# A minibinder on a ParB-like nuclease domain

The binder covers a surface of a ParB-like nuclease domain-containing protein where two helices and their neighbouring loops meet. Aliphatic and aromatic side chains form a greasy patch, bordered by a lysine-rich turn and by the target's N-terminal segment. All structures and binding outcomes here come from computation, and none from experiment.

Target sequence: MAERKINTEIWLKNPRHSNYPAAADYLDLLLPRSRVQKIVAELKKEKTVLKKAKDILRASQLPLLPPENIHVKENIAKVKSGKKLSPVLLVRSERLIIADGYHRVCSIYYLSEDFDIPCRITDNR

Starting binder, 67 residues: QFTKEESIEFIKIGIAIRRSYRRRQGLSGDDDEDFDPENLSPEDRRRMEEMWAEWERRNPRAAAALQ

Predicted structure:
Amino acid sequence: MAERKINTEIWLKNPRHSNYPAAADYLDLLLPRSRVQKIVAELKKEKTVLKKAKDILRASQLPLLPPENIHVKENIAKVKSGKKLSPVLLVRSERLIIADGYHRVCSIYYLSEDFDIPCRITDNR
Amino acid sequence: QFTKEESIEFIKIGIAIRRSYRRRQGLSGDDDEDFDPENLSPEDRRRMEEMWAEWERRNPRAAAALQ
């Protein structure tokens, strides 16, 4: 049985260190600080797993941002130039929270809705 | 939204640009360090531009969608 692997030609193996404070800043709008600190600490420990761009958007119930969105365009341009993208940070709640990487998910969706996106994911508990 | 063929070629070109740059700099292909396309040699830049022009000729609908 073939195991799907992270495409390290277009993805970093691990999230950039700066993505964790960014995720924390977003989560702070939704959750108490003590819970945010716990969630971010757990995300740093999680193994990276693969999720489809279309499934992330559907589970989060977030819209697909248009291709004219400046951040979506910037992420597509990164892939075009050969720069690597950082794995996405997710939190399971009543709906999936994209704590960091929403624009990256949208950008990859435009390339292929079935592309695997490396993610770290933990529970909101 | 790209077709599968358009996407595969799009990604391959980006990978080829990164690999060419890293090879010329003597860097490992598995290094996670970012490269800056502003630092491409004139030869690599011409090669990059030709590869993207060819992709655009073969994939006019996808190219128009990126504008």

The binder's first helix lays F10 against target I76, V79, K80 and L111, and I11 against target I10 and F115. In the following loop, binder D32 and D34 pair with target K84 and R16, while W52, from the second helix, rests on target K80. Each variant is compared with the working design, the best so far, which is initially this starting sequence.

## Helix 1 and the patch around target V79

After T3L, G14N and D32Y, the binder is predicted to bind far more loosely, and no reliable complex emerges. Binder T3 only grazes target L111, but G14 lies just over target V79 through G82, where an added side chain may not fit. Tyrosine at 32 also gives up the charge that pairs with target K84. Either could contribute.

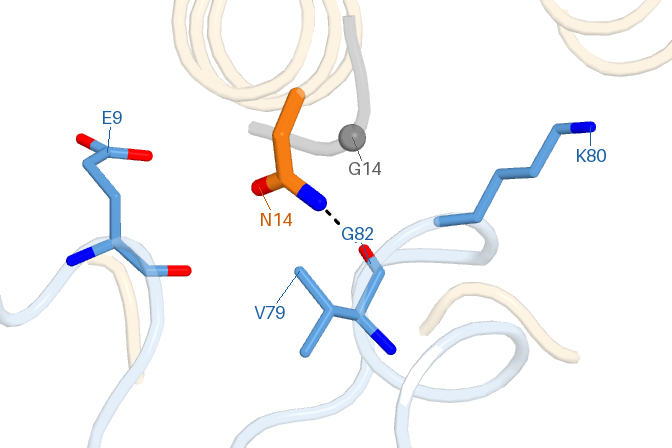
G14N near target E9, V79, K80 and G82, with the old side chain gray, the new one orange and target residues blue, as in all close-ups. Dashes in these pictures mark polar contacts in a single prediction; some don't hold up in repeat predictions, and the text doesn't count them.

The binder is changed by F10N, G14Q and D34E. What follows for predicted binding is severe impairment, with no dependable placement on the target. Asparagine puts a small polar amide where a ring covers the hydrophobic patch, and glutamine may crowd position 14. D34E keeps the charge that meets target R16 and looks the mildest of the three.

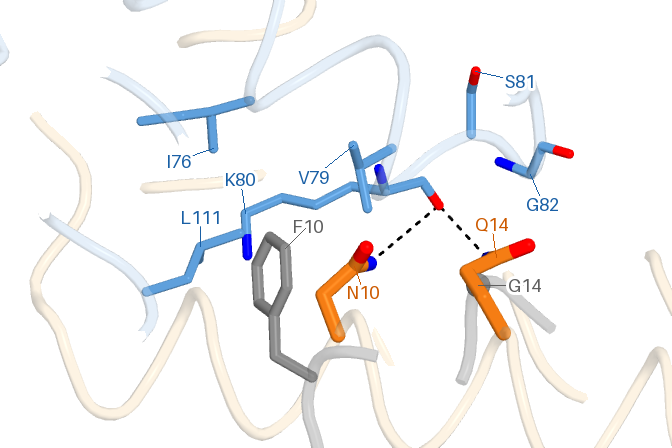
F10N and G14Q beside target I76, V79, K80, S81, G82 and L111.

With F10Y, R18T and D32I in place, predicted binding falls steeply and the docking becomes uncertain. Tyrosine brings a hydroxyl to the greasy patch. Threonine removes a positive charge near target K84, but probably also shortens the reach to target G82 and K84, while isoleucine cannot replace the D32 salt bridge.

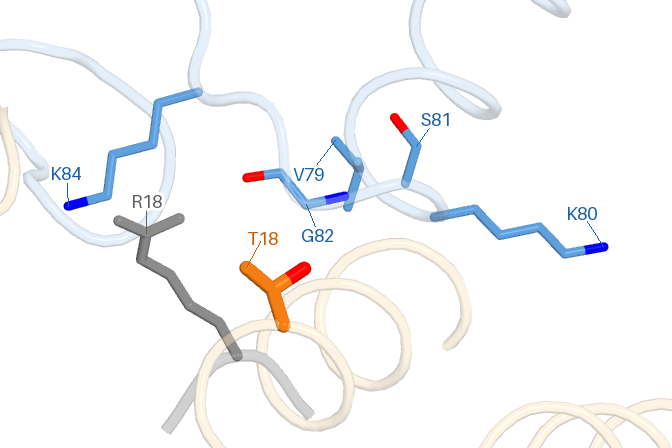
R18T near target V79, K80, S81, G82 and K84.

After F10L, P37T and E56F, the binder is expected to bind much more weakly, and its position is unresolved. Leucine is hydrophobic, but shorter and differently shaped from phenylalanine. Threonine replaces the rigid proline that leans on target S81 and K83, and E56F adds a bulky ring at the fringe near target K80. Their effects cannot be separated.

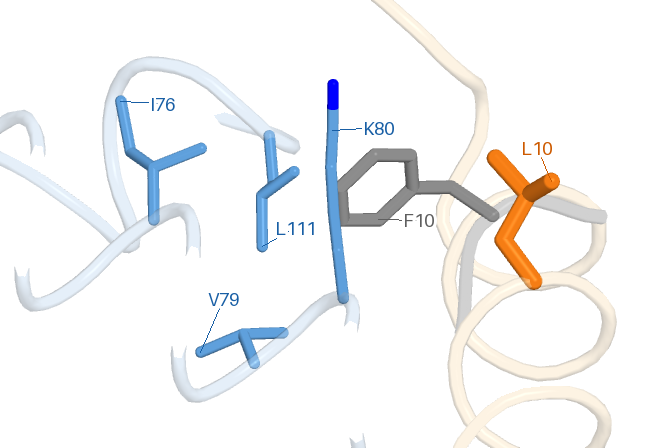
F10L against target I76, V79, K80 and L111.

## The binder's N-terminal end and the target helix ending at L111

The binder is changed by S7T, S20A and D44E. The predicted result is enhanced binding, and this variant becomes the working design. Threonine keeps serine's hydrogen bond to the backbone of target L111 and, with its extra methyl group, also meets F115. Binder Q1 gains contact with target Y110. Positions 20 and 44 make no lasting contact, so S7T is the plausible source, though it is not tested alone.

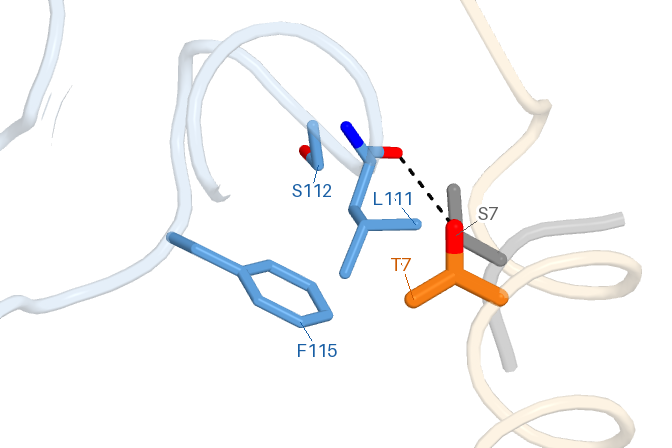
S7T beside target L111, S112 and F115.

With F10Y and D31E in place, modelled binding drops sharply, leaving no trustworthy arrangement. D31E conserves the charge of a residue that only brushes target K84. Suspicion therefore falls on the tyrosine, whose hydroxyl may lack room or a partner among target I76, V79 and L111.

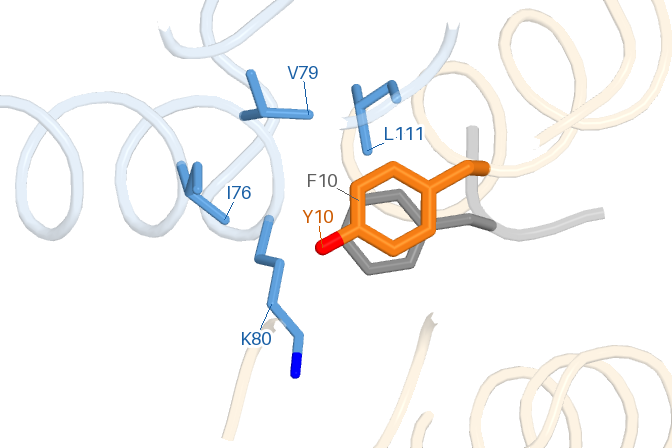
F10Y against target I76, V79, K80 and L111.

After Q1V, D30K and D32F, the binder is predicted to bind more loosely. Valine touches target Y109 but loses glutamine's hydrogen bond to its backbone and the contact with Y110. In the working design, D30 and D32 hydrogen-bond with target K83 and K84 between them, and D32 pairs with R16. Both replacements let go, as might be expected when acids facing a basic surface become a lysine and a ring. A new contact between binder E33 and target L12 apparently does not compensate.

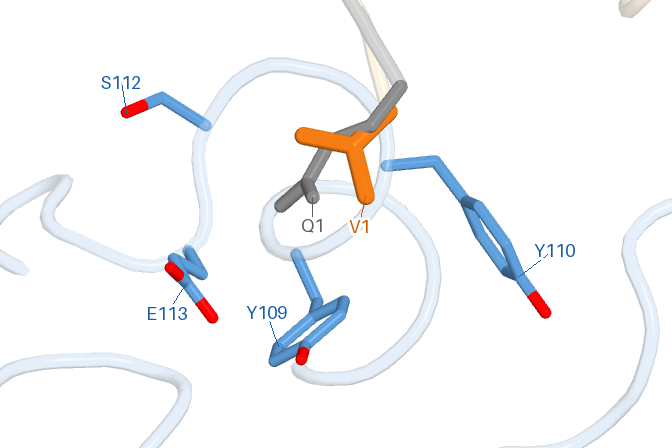
Q1V near target Y109, Y110, S112 and E113.

## Binder position 10 and target I76, K80 and L111

The binder is changed by F2I, F10Y and I17V. What follows is a large predicted impairment, with no credible docking. Binder F2 lies on target L111 and shares a backbone hydrogen bond with Y110, and a β-branched isoleucine could disturb that fit. I17 has little contact with target S81. Tyrosine at 10 has now fared badly with three different sets of companions, which strengthens the case against it.

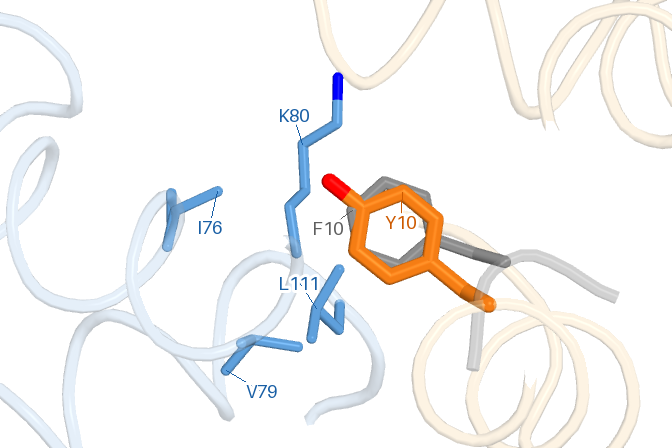
F10Y among target I76, V79, K80 and L111.

With E9D, F10M and D34G in place, predicted binding falls a long way, and the complex is poorly defined. Neither binder E9 nor D34 holds a steady contact in the working design, and methionine keeps position 10 hydrophobic, so the contacts offer no clear explanation. Aspartate is a poorer helix former than glutamate and might unsettle helix 1.

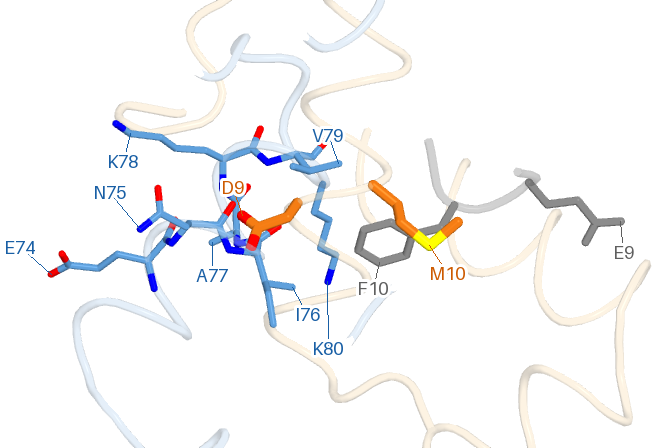
F10M and E9D, with the variant laid onto the earlier design's pose, near target E74 through K80.

After F10L and D32T, the binder is predicted to bind far more loosely, without settling convincingly on the target. Leucine again may cover the patch less well than phenylalanine. Threonine also removes the carboxylate that pairs with target R16, and may loosen the loop's hydrogen bonds to K83 and K84.

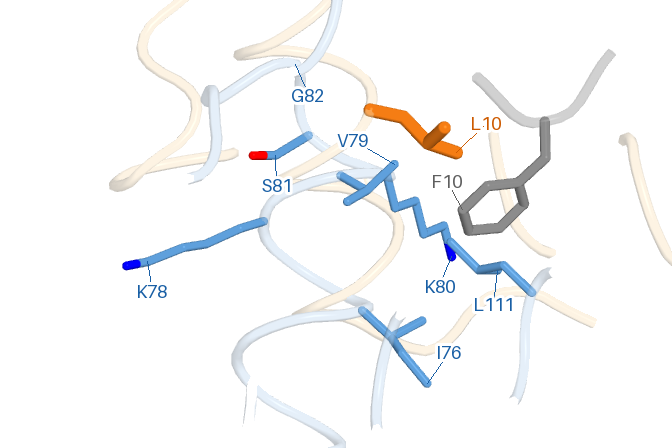
F10L, with the variant laid onto the earlier design's pose, near target I76, K78 through G82, and L111.

The binder is changed by F10M, E43A and N59H. Predicted binding is enhanced, and all three mutations pass into the working design. Methionine meets the same target residues as phenylalanine, I76, V79, K80 and L111, and its flexible, unbranched chain may fit them more closely. Positions 43 and 59 stay clear of the target. Binder I17 now reaches target S81, and D32 shifts toward target L12 and N14. The gain belongs to the set, but it shows that methionine at 10 is not enough to explain the earlier loss with E9D and D34G.

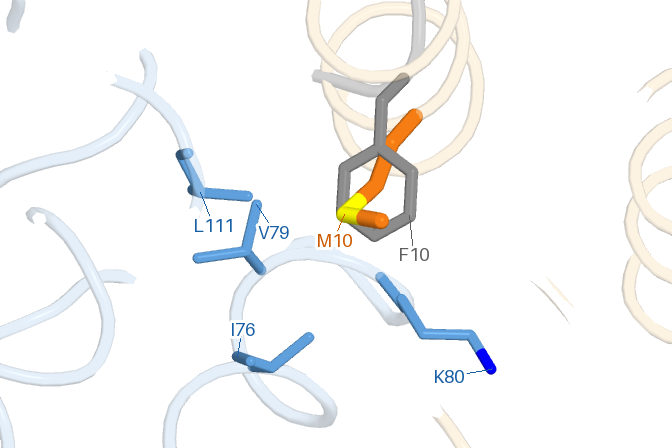
F10M against target I76, V79, K80 and L111.

## The rim from target E9 to K84

With I15A and F35L in place, computed binding falls. Alanine at 15 still touches target E9. Leucine at 35 keeps target G82, but loses phenylalanine's packing and backbone hydrogen bond with K83, suggesting that the ring helps seat the loop. Binder R18 also loses its salt bridge and hydrogen bond to target E9.

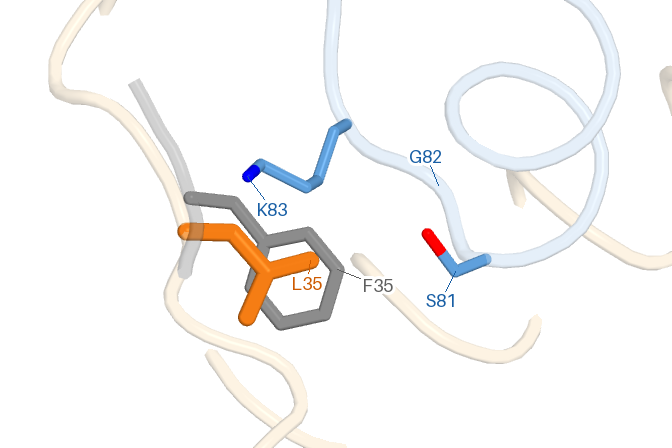
F35L beside target S81, G82 and K83.

After Q1E, R18A and R19P, the binder is predicted to bind much more weakly, and no firm binding mode is found. Both binder arginines pair with target E9, and R18 also hydrogen-bonds to the backbones of E9 and G82. Neither replacement can do this, and proline probably distorts helix 1. Q1E removes the amide donor available to the backbone of target Y109.

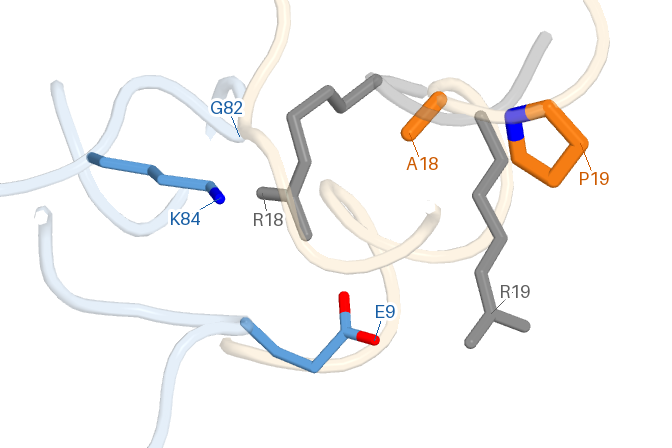
R18A and R19P, with the variant laid onto the earlier design's pose, near target E9, G82 and K84.

The binder is changed by D31S and W52L. The prediction is strong impairment, with the binder's placement in doubt. D31 has only a glancing contact with target K84, whereas W52 lies along target K80 and hydrogen-bonds to its backbone. Leucine offers neither the broad indole face nor its NH, making W52L the likelier cause.

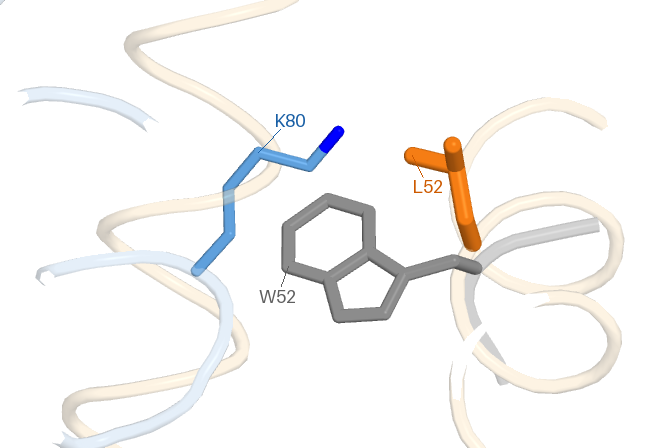
W52L, with the variant laid onto the earlier design's pose, beside target K80.

With M10W, R18L and D32S in place, predicted binding falls heavily and no believable complex forms. Tryptophan may be too large for the patch that methionine occupies. Leucine cannot make the polar bonds of R18, and serine may not sustain the hydrogen bonds from D32 to target K13 and N14.

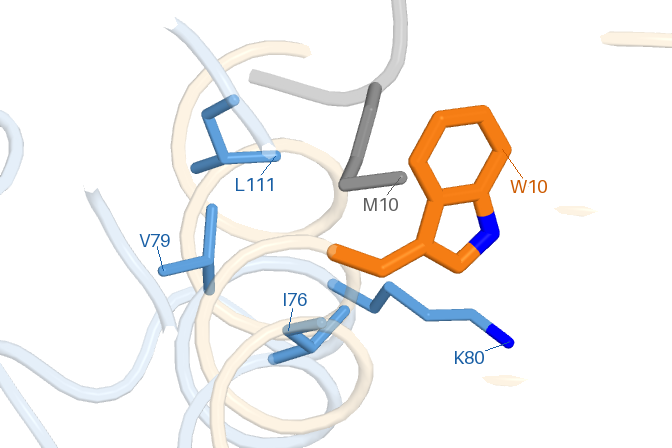
M10W, with the variant laid onto the earlier design's pose, against target I76, V79, K80 and L111.

## The binder's acidic loop and the target's basic residues

After M10F and D30E, the binder is expected to bind more loosely. Phenylalanine returns to the same hydrophobic partners, and the longer glutamate gains a salt bridge with target K13. However, binder R18 loses its polar bonds to target E9, and D32 leaves target L12. The result fits a preference for methionine at 10, although D30E could share responsibility.

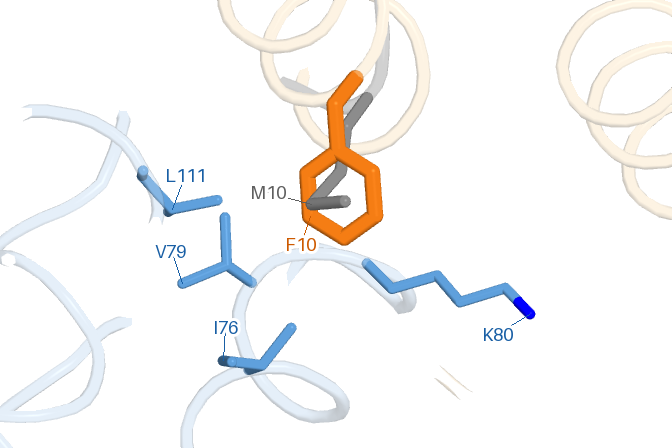
M10F against target I76, V79, K80 and L111.

The binder is changed by D34G and E56D. What follows for modelled binding is enhancement, so both mutations are carried forward. Glycine gives up the salt bridges that D34 now makes with target R16 and K83, but binder D32 takes over both, and D30 gains a backbone hydrogen bond to target K84. Glycine's flexibility may let the loop settle around a single anchoring acid. Position 56 makes no steady contact. The gain comes even though binder I17 leaves target S81 and R18 loses its salt bridge to target E9 and its packing on G82.

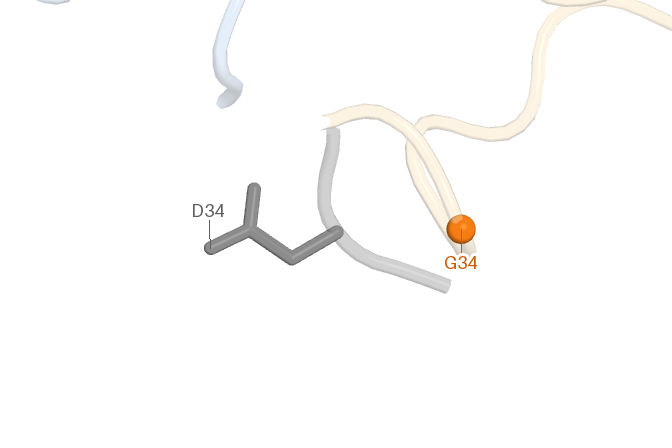
D34G, with the old binder laid onto the new pose and no target residue close enough to be drawn.

With Q1T and D32A in place, predicted binding falls. Threonine rests against target Y109 and Y110 but lacks glutamine's hydrogen bond to the Y109 backbone. Alanine still touches target K84, yet loses the hydrogen bond to its backbone and the salt bridges to R16 and K83. Binder F35 also loses its backbone bond to K83, consistent with D32 steadying the loop.

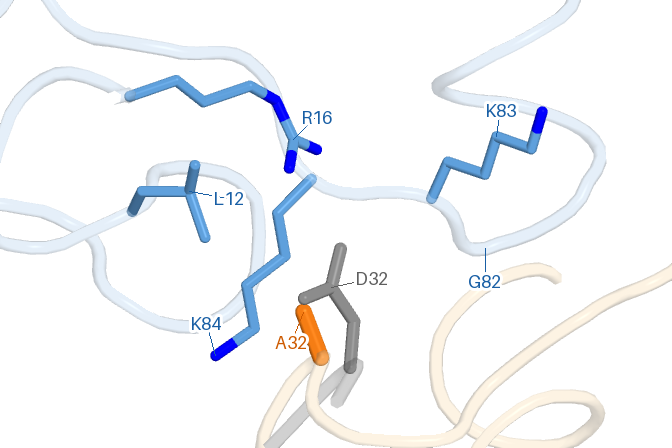
D32A near target L12, R16, G82, K83 and K84.

## The interface as a whole

The best design carries S7T, F10M, S20A, D34G, E43A, D44E, E56D and N59H. It is predicted to bind far better than the start, with a confidently modelled interface.

Final sequence: QFTKEETIEMIKIGIAIRRAYRRRQGLSGDDDEGFDPENLSPAERRRMEEMWAEWDRRHPRAAAALQ

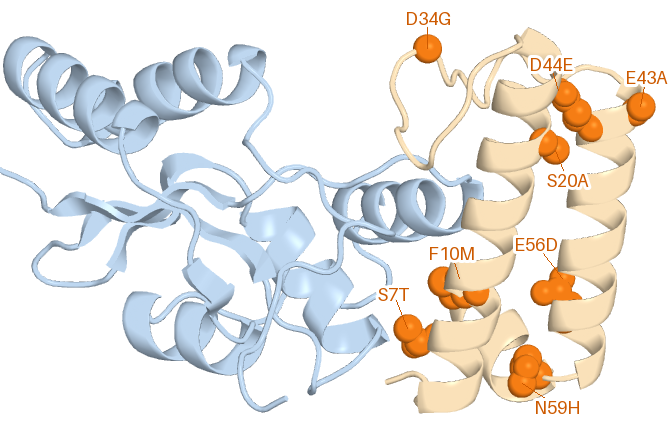
The final complex, with the target pale blue, the binder pale orange and side chains that differ from the start as orange spheres.

The predictions favor a hydrophobic centre on helix 1. Binder M10 covers target I76, K80 and L111, I11 meets target I10 and F115, and T7 combines a hydrogen bond to the L111 backbone with packing on F115. Binder Q1 and F2 fasten the end of the chain to target Y109 through L111. Phenylalanine is workable at 10, whereas every variant with asparagine, leucine, tyrosine or tryptophan there fares far worse, though always alongside other mutations. The same holds for amide side chains in place of G14.

At the rim, the predictions favor a long hydrogen-bond donor, R18, for the backbones of target E9 and G82, and an acid, D32, for target R16 and K83, with glycine acceptable at 34. Binder F35 and P37 cover the turn from target S81 to K83, and the broad ring of W52 lies on K80. The changes to avoid, on this computed evidence, are neutralizing position 32, shrinking R18, F35 or W52, and bringing polar groups or extra bulk to the hydrophobic centre.